The target is an archaeal Fe-S cluster protein, possibly a single domain of it.

Target sequence: MNSHDMYQEHVLDHFAHPRNKEHVKNANALASNVNPLCGDTIGIEIRVKEGVIKTIGFTGTGCAISQASASIITEFVKGKKISAVKRMTSDDVFDVIGVPVTNARKKCALLAFQTIRKALEGVV

Starting nanobody, numbered sequentially along the chain: QVQLVETGGGLVQPGGSLRLSCTASGFTFSLFFNTWYRQAPGKQRELVAVIRPEDGSTNYTDSVRGRFTISRDNTKNMVYLQMNSLKPEDTAVYYCNVNGGSSWGQGTQVTVSS

Modelled complex:
Amino acid sequence: MNSHDMYQEHVLDHFAHPRNKEHVKNANALASNVNPLCGDTIGIEIRVKEGVIKTIGFTGTGCAISQASASIITEFVKGKKISAVKRMTSDDVFDVIGVPVTNARKKCALLAFQTIRKALEGVV
Amino acid sequence: QVQLVETGGGLVQPGGSLRLSCTASGFTFSLFFNTWYRQAPGKQRELVAVIRPEDGSTNYTDSVRGRFTISRDNTKNMVYLQMNSLKPEDTAVYYCNVNGGSSWGQGTQVTVSS
């Protein structure tokens, strides 16, 4: 099994078995967003404590790439400092997802991360 | 830019009630989180209540649970915060927000004092 096949299975696994697809009971940071091209929706709920993402969850509907990206990215940022997450770029997100993302799919792949950034804007 | 308007604040005695209202021009509340935040003098803005778009479920910060109720009227594109059993520590400027971004209204002052 080559590296491309392993990346596709990683994405398919996160789509079929999403991590962190849940409400966060004591969230203190949250945001929601819609992809205007396809109408994908996402809600992000975060519990930040002492500058660290302690709990994160997502909700919403959308295409396989947006849902898998939400699962992958929320799992990746859990436990990280909000300062580190605020410094991440779109290229970092594509690297974490681990598969090539076409130009047509870039907005789908970035929806969750952009919404996480939005949720953290009000957190010092 | 989204314009958010909060109304319904005022001066009230401890134990009293107020109902806050939020409208937004050019924005459909039902697609997004609808939230109330508050900011007391010298403190950071804090989340008070949320109503979620997908299932209408709600959540509250612990200090207001059981006393405050967030609700939404999609036909009027309005969000409300019913505040009962008000305490002096509820004194703050209250802000509504949609989708958690940096778009804030002027807020509405709630003062609870004897």
């Amino acid at each position: 099994m080559n590296s491309h096949d392993m990346y596709q299975e990683h994405v398919l696994d996160h789509f079929a078995h999403p991590r962190n697809k849940e409400h966060v009971k004591n969230a203190n940071a949250l945001a929601s967003n819609v992809n205007p091209l396809c109408g994908d929706t996402i809600g992000i709920e975060i519990r930040v404590k002492e500058g660290v993402i302690k709990t994160i969850g997502f909700t919403g509907t959308g295409c396989a790439i947006s849902q898998a990206s939400a699962s992958i990215i929320t799992e990746f940022v859990k436990g990280k400092k909000i300062s580190a997450v605020k410094r991440m770029t779109s290229d970092d997100v594509f690297d974490v997802i681990g598969v090539p993302v076409t130009n047509a799919r870039k907005k789908c792949a970035l929806l969750a991360f952009q919404t996480i950034r939005k949720a953290l804007e009000g957190v010092v | 830019q989204v314009q958010l308007v909060e109304t319904g604040g005022g001066l009230v005695q401890p134990g009293g009630s107020l109902r806050l209202s939020c409208t937004a021009s050019g924005f459909t509340f039902s697609l997004f989180f609808n939230t109330w935040y508050r900011q007391a003098p010298g403190k950071q803005r804090e989340l008070v209540a949320v109503i979620r778009p997908e299932d209408g479920s709600t959540n509250y910060t612990d200090s207001v649970r059981g006393r405050f109720t967030i609700s939404r009227d999609n036909t009027k594109n309005m969000v409300y915060l019913q505040m009962n059993s008000l305490k002096p520590e509820d004194t703050a400027v209250y802000y509504c927000n949609v989708n958690g971004g940096s778009s804030w209204g002027q807020g509405t002052q709630v003062t609870v004092s004897s």

Every structure and outcome here is a computed prediction, untested by experiment.

The first step changes the binder's arginine 52 to lysine, and the model expects binding to fall sharply. Arg52, in CDR2, forms a salt bridge with target Glu45 and a hydrogen bond with target His23, while the variant has no reliable pose. Lysine keeps the charge, so arginine's reach and broad, hydrogen-bonding guanidinium group probably matter too. The starting design remains the parent, the design on which each step builds.

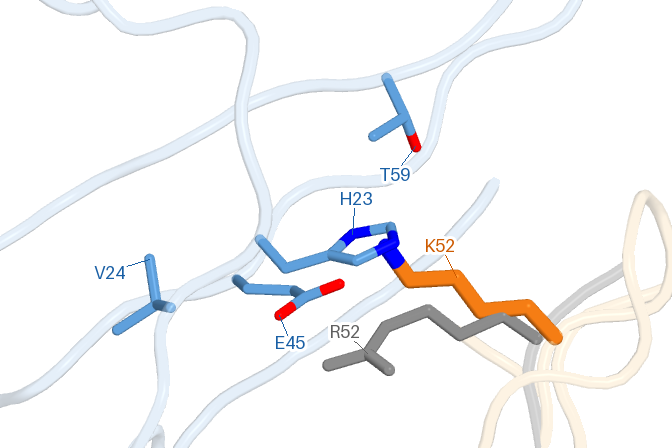
Arginine 52 to lysine, laid onto the parent's pose, with the old side chain gray, the new one orange, and target His23, Val24, Glu45 and Thr59 blue. These views use one predicted model apiece and draw its polar contacts as dashes; the text follows the consensus of the predictions, so the two can differ.

Next comes glycine 101 to leucine in CDR3, predicted to be far worse than the parent. Gly101 only grazes target Lys118, and with leucine the model cannot place the binder confidently. A projecting side chain may not fit here.

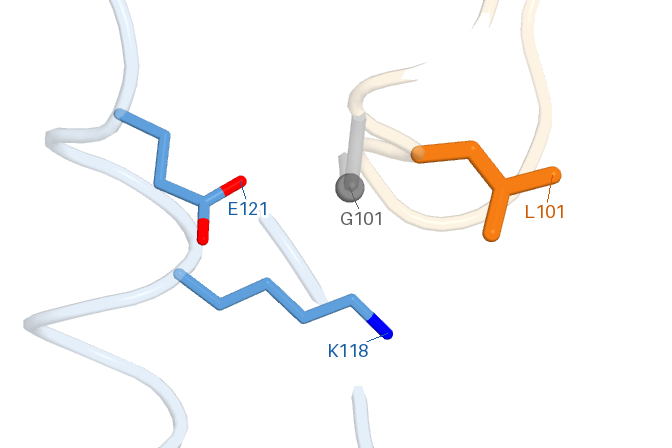
Glycine 101 to leucine, with target Lys118 and Glu121.

The asparagine 99 to tyrosine variant is predicted to bind less strongly than the parent. Asn99, in CDR3, rests against target Ser32, and their backbones share a hydrogen bond. The variant's pose is uncertain, perhaps because the ring crowds this close approach.

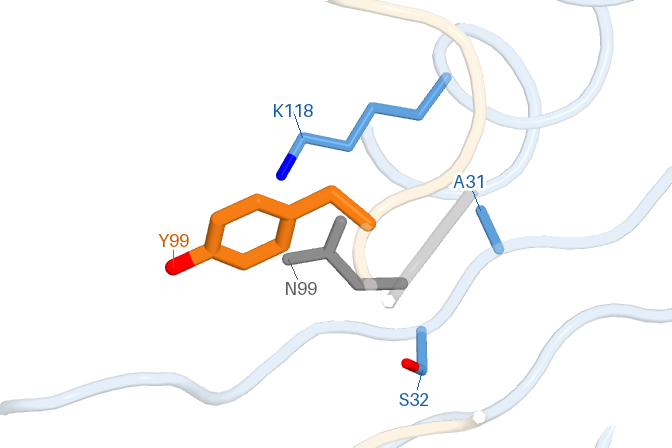
Asparagine 99 to tyrosine, with target Ala31, Ser32 and Lys118.

Together, phenylalanine 32 to asparagine, asparagine 99 to isoleucine and glycine 100 to tryptophan make the binder much weaker in the prediction. The parent's Phe32, in CDR1, lies against target Ser32, Asn33 and Val34, while Gly100 skims target Leu30, Ala31 and Lys118. No dependable pose remains. Added bulk in CDR3 is a plausible cause, but the substitutions cannot be separated.

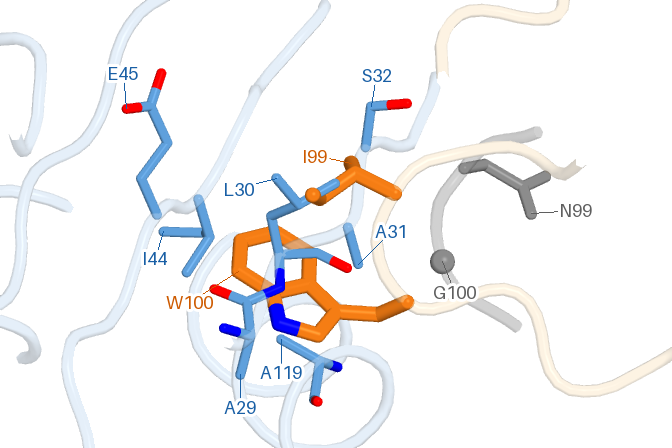
Glycine 100 to tryptophan and asparagine 99 to isoleucine, laid onto the parent's pose, with target residues including Leu30, Ala31 and Ser32.

With phenylalanine 33 to leucine, the modelled binder greatly underperforms the parent. This CDR1 ring covers Leu30, Ala31, Ser32, Gly43 and Glu45 on the target's strands, and its backbone hydrogen-bonds to target Ser32. Leucine yields no settled pose, suggesting that this surface needs a broad, flat ring as well as hydrophobicity.

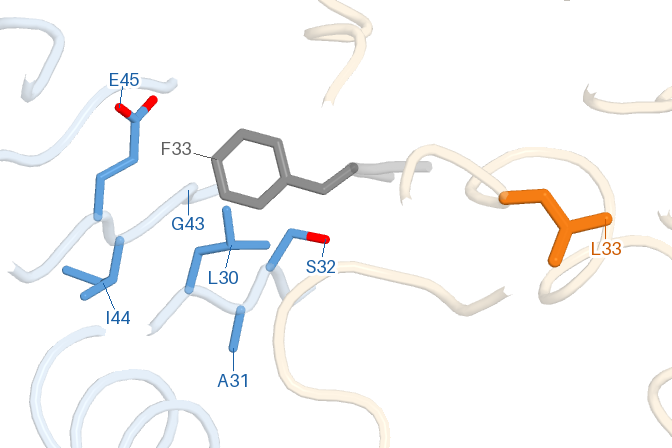
Phenylalanine 33 to leucine, laid onto the parent's pose, with target Leu30 to Ser32 and Gly43 to Glu45.

For glycine 100 to arginine, the model expects binding to fall. Glycine's light contacts give way to an uncertain pose. Arginine may be too large for the spot, or its charge unwelcome beside target Lys118.

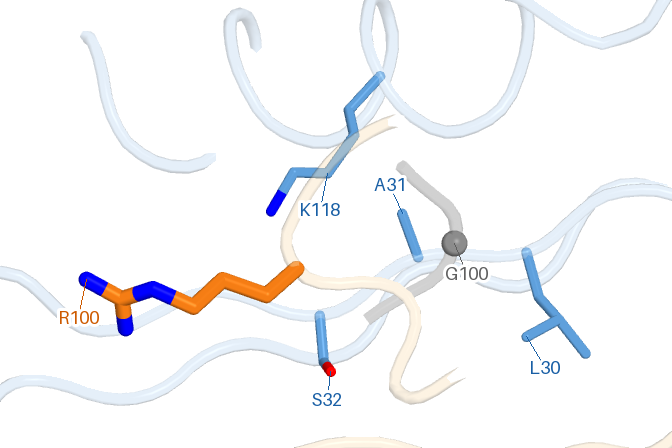
Glycine 100 to arginine, laid onto the parent's pose, with target Leu30, Ala31, Ser32 and Lys118.

Pairing asparagine 59 to threonine with serine 102 to aspartate is predicted to be worse than the parent. Asn59, in CDR2, brushes target Val24 and Lys25, and Ser102, in CDR3, brushes target Glu121. The variant cannot be placed reliably. Aspartate might repel Glu121, though neither substitution is tested alone.

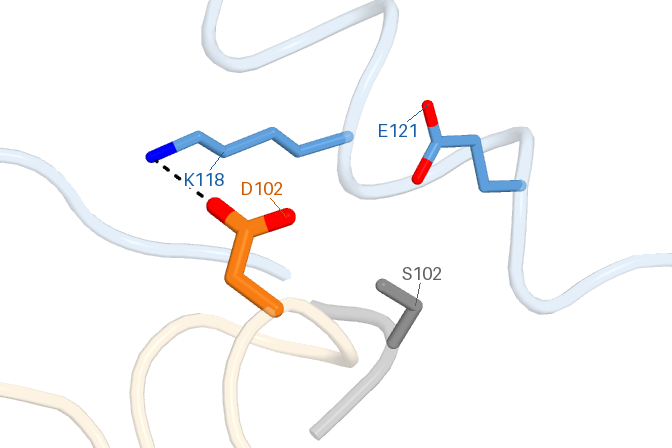
Serine 102 to aspartate, with target Lys118 and Glu121.

The variant combining serine 57 to leucine and asparagine 59 to phenylalanine is predicted to bind much less strongly. Both original CDR2 residues only skim the target loop from His23 to Lys25, so lost contacts hardly explain why the pose becomes uncertain. The larger side chains may fit poorly.

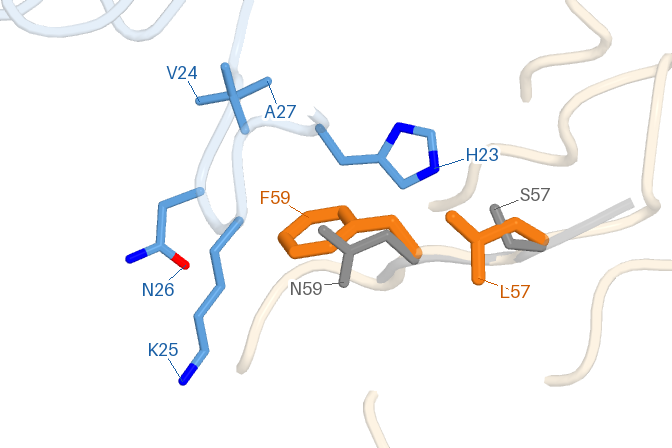
Asparagine 59 to phenylalanine and serine 57 to leucine, laid onto the parent's pose, with target His23 to Ala27.

Phenylalanine 33 to tyrosine, together with glutamate 54 to aspartate, makes the binder stronger in the prediction. Tyr33 keeps the ring's packing and gains a hydrogen bond to target Glu45, a natural partner for a hydroxyl, though its backbone bond to target Ser32 goes. In CDR2, the shorter Asp54 still touches target Thr59 and now hydrogen-bonds to target His23. Binder Asn99 trades its backbone-to-backbone bond for other hydrogen bonding to target Ser32, and meets target Lys118. Either substitution could drive the gain, and both pass into the new parent.

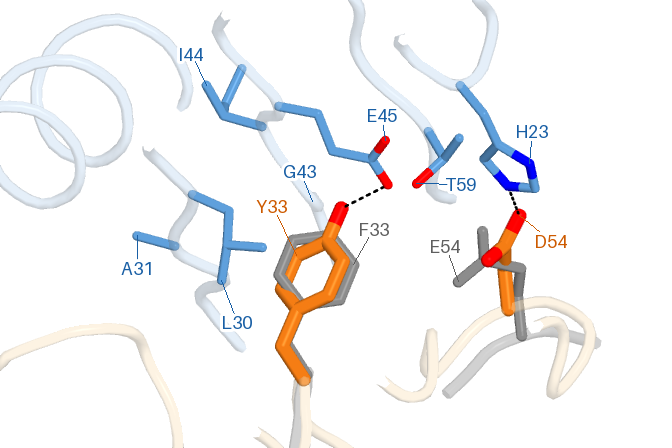
Phenylalanine 33 to tyrosine and glutamate 54 to aspartate, with target residues including His23, Leu30, Glu45 and Thr59.

With leucine 31 to isoleucine and aspartate 55 to asparagine, the modelled binder underperforms this parent. CDR1 position 31 loses its faint contact with target Ser32, while CDR2 position 55 still grazes target His23. Binder Arg52 gains a hydrogen bond to that histidine, but framework Leu47 leaves target Asn28. These small shifts offer no clear explanation.

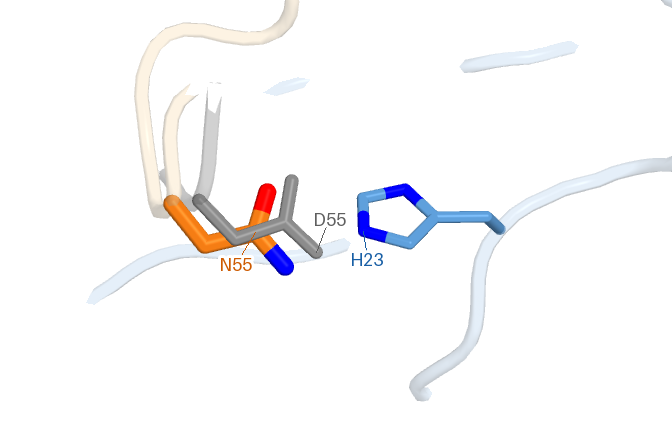
Aspartate 55 to asparagine, with target His23.

For tyrosine 33 to phenylalanine, arginine 52 to isoleucine and asparagine 99 to glutamate, the model expects binding to fall steeply. No trustworthy pose emerges. The step removes both the hydroxyl and the positive charge that engage target Glu45, and replaces a hydrogen-bonding partner of target Ser32. The losses may compound.

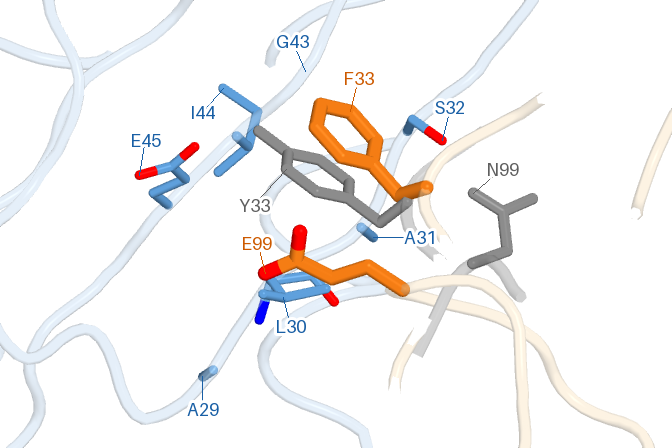
Tyrosine 33 to phenylalanine and asparagine 99 to glutamate, laid onto the parent's pose, with target residues including Leu30, Ser32 and Glu45.

The combination of arginine 52 to tryptophan, aspartate 55 to serine and glycine 100 to lysine is predicted to be far worse than the parent. The pose is again unresolved. Tryptophan cannot form the salt bridge to target Glu45, and lysine brings positive charge near target Lys118, though the share of each substitution is unknown.

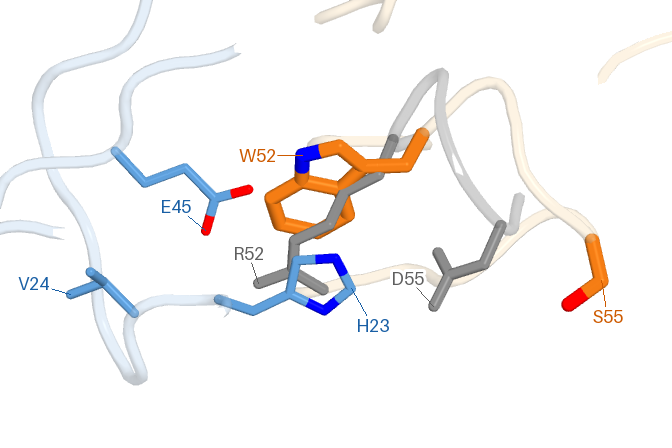
Arginine 52 to tryptophan and aspartate 55 to serine, laid onto the parent's pose, with target His23, Val24 and Glu45.

The variant carrying phenylalanine 32 to threonine, asparagine 34 to leucine and glycine 101 to proline is predicted to bind more strongly. Thr32 gives up the ring's packing on target Ser32 and Val34, only brushing the serine, and position 34 makes no lasting contact before or after. Where glycine grazed only target Glu121, Pro101 also lightly touches target Leu30, Lys118 and Ala119, and binder Asn99 gains a backbone hydrogen bond to Lys118. Compact, rigid proline may steady CDR3 against the target's helix, but its effect is not isolated. All three substitutions carry forward.

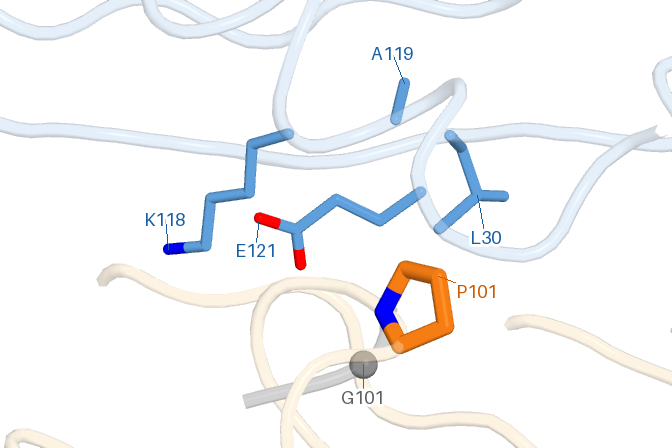
Glycine 101 to proline, with target Leu30, Lys118, Ala119 and Glu121.

Arginine 52 to histidine makes the binder weaker than this parent in the prediction. His52 touches and hydrogen-bonds to target His23, and binder Pro101 settles against target Ala119, but contact between position 52 and target Glu45 disappears. Shorter and mostly uncharged, histidine apparently cannot make up for the salt bridge.

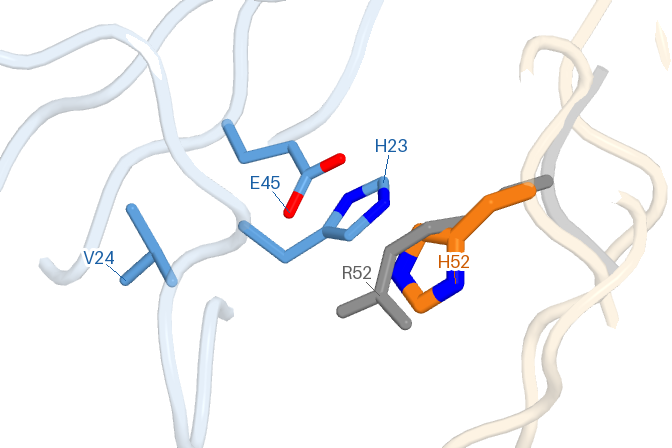
Arginine 52 to histidine, with target His23, Val24 and Glu45.

With tyrosine 33 to asparagine and valine 50 to threonine, the modelled binder falls far short of the parent. Tyr33 and Val50, in CDR2, both press on target Leu30, and the variant has no convincing pose. Polar replacements probably cover that hydrophobic side chain poorly.

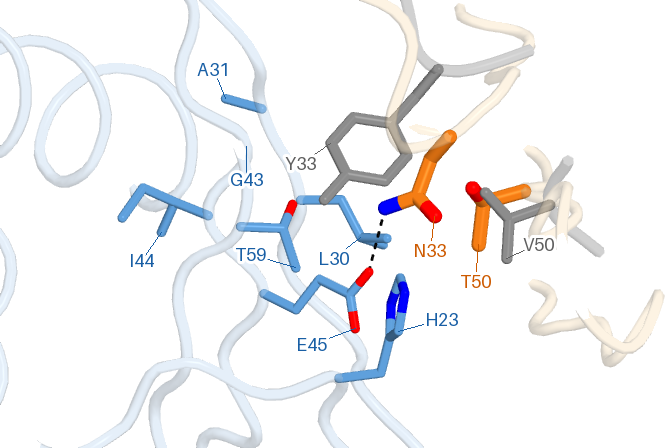
Tyrosine 33 to asparagine and valine 50 to threonine, with target residues including Leu30, Ala31 and Glu45.

For aspartate 55 to histidine, the model expects a large drop in binding. Asp55 only grazes target His23, and His55 has no consistent target contact, too small a difference to explain the result. The aspartate may help indirectly, through its charge or the shape of CDR2.

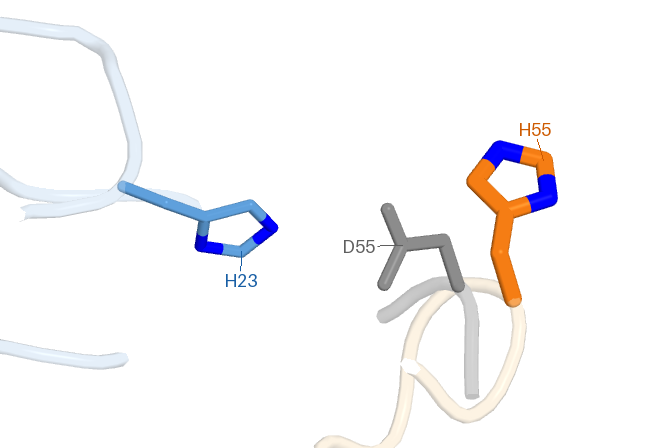
Aspartate 55 to histidine, with target His23.

Asparagine 59 to leucine is predicted to be better than the parent. Asparagine skims target Val24, Lys25 and Asn26, whereas leucine sits against target Ala27, and binder Arg52 gains a hydrogen bond to the backbone of target Val24. Leucine's size and shape seem to suit the small, nonpolar alanine. The earlier threonine and phenylalanine came with other substitutions, so they make uncertain comparisons. Leu59 joins the parent.

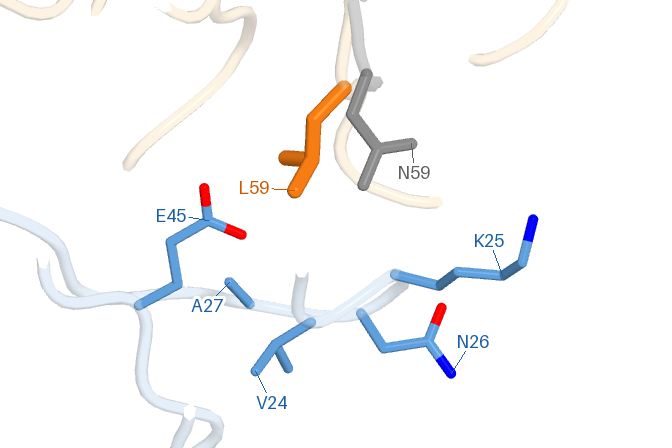
Asparagine 59 to leucine, with target Val24 to Ala27 and Glu45.

The variant with tyrosine 33 to asparagine, arginine 52 to glutamine and proline 101 to arginine is predicted to bind much less strongly. It cannot be placed with confidence. The ring over the target's strands, the salt bridge to target Glu45 and proline's packing on target Lys118 are all removed at once, and any of them could contribute.

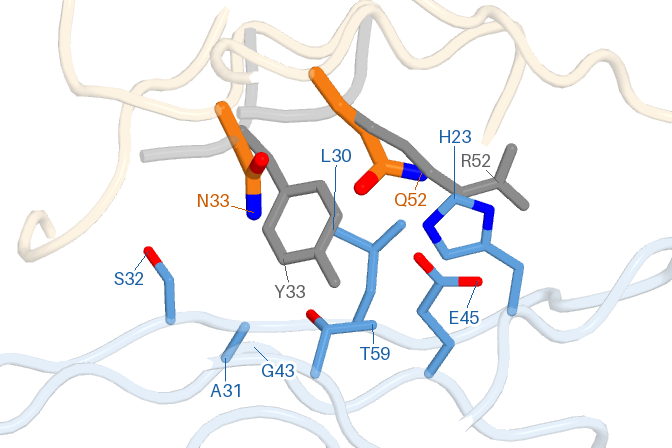
Tyrosine 33 to asparagine and arginine 52 to glutamine, laid onto the parent's pose, with target residues including His23, Leu30 and Glu45.

The best design is therefore the parent carrying Thr32, Tyr33, Leu34, Asp54, Leu59 and Pro101. It is predicted to bind far better than the starting nanobody, with moderate confidence in its interface.

Final sequence: QVQLVETGGGLVQPGGSLRLSCTASGFTFSLTYLTWYRQAPGKQRELVAVIRPDDGSTLYTDSVRGRFTISRDNTKNMVYLQMNSLKPEDTAVYYCNVNGPSSWGQGTQVTVSS

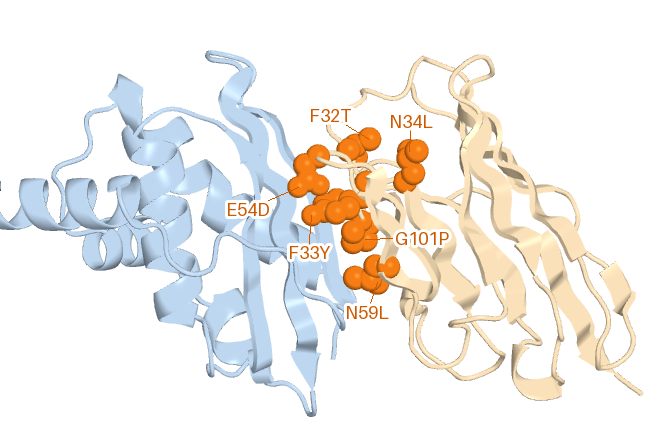
The final complex, with the target pale blue, the binder pale orange and side chains that differ from the start as orange spheres.

Against this target, the predictions favor an aromatic ring at binder position 33 and arginine at 52. Tyr33 covers the strand surface and hydrogen-bonds to target Glu45, while Arg52 pairs with the same glutamate and reaches target His23 and Val24. Around them, the favored design uses nonpolar side chains on nonpolar partners: Leu47 and Val50 on target Leu30, and Leu59 on target Ala27. Short polar residues supply hydrogen bonds, from Thr32 and Asn99 to target Ser32 and from Asp54 to target His23, while compact Pro101 rests on target Lys118.

The predictions disfavor losing the ring at binder position 33, replacing Arg52 even with lysine, and replacing Asp55 despite its slight contact. They also argue against bulky side chains at positions 99 to 101, particularly positive ones near target Lys118.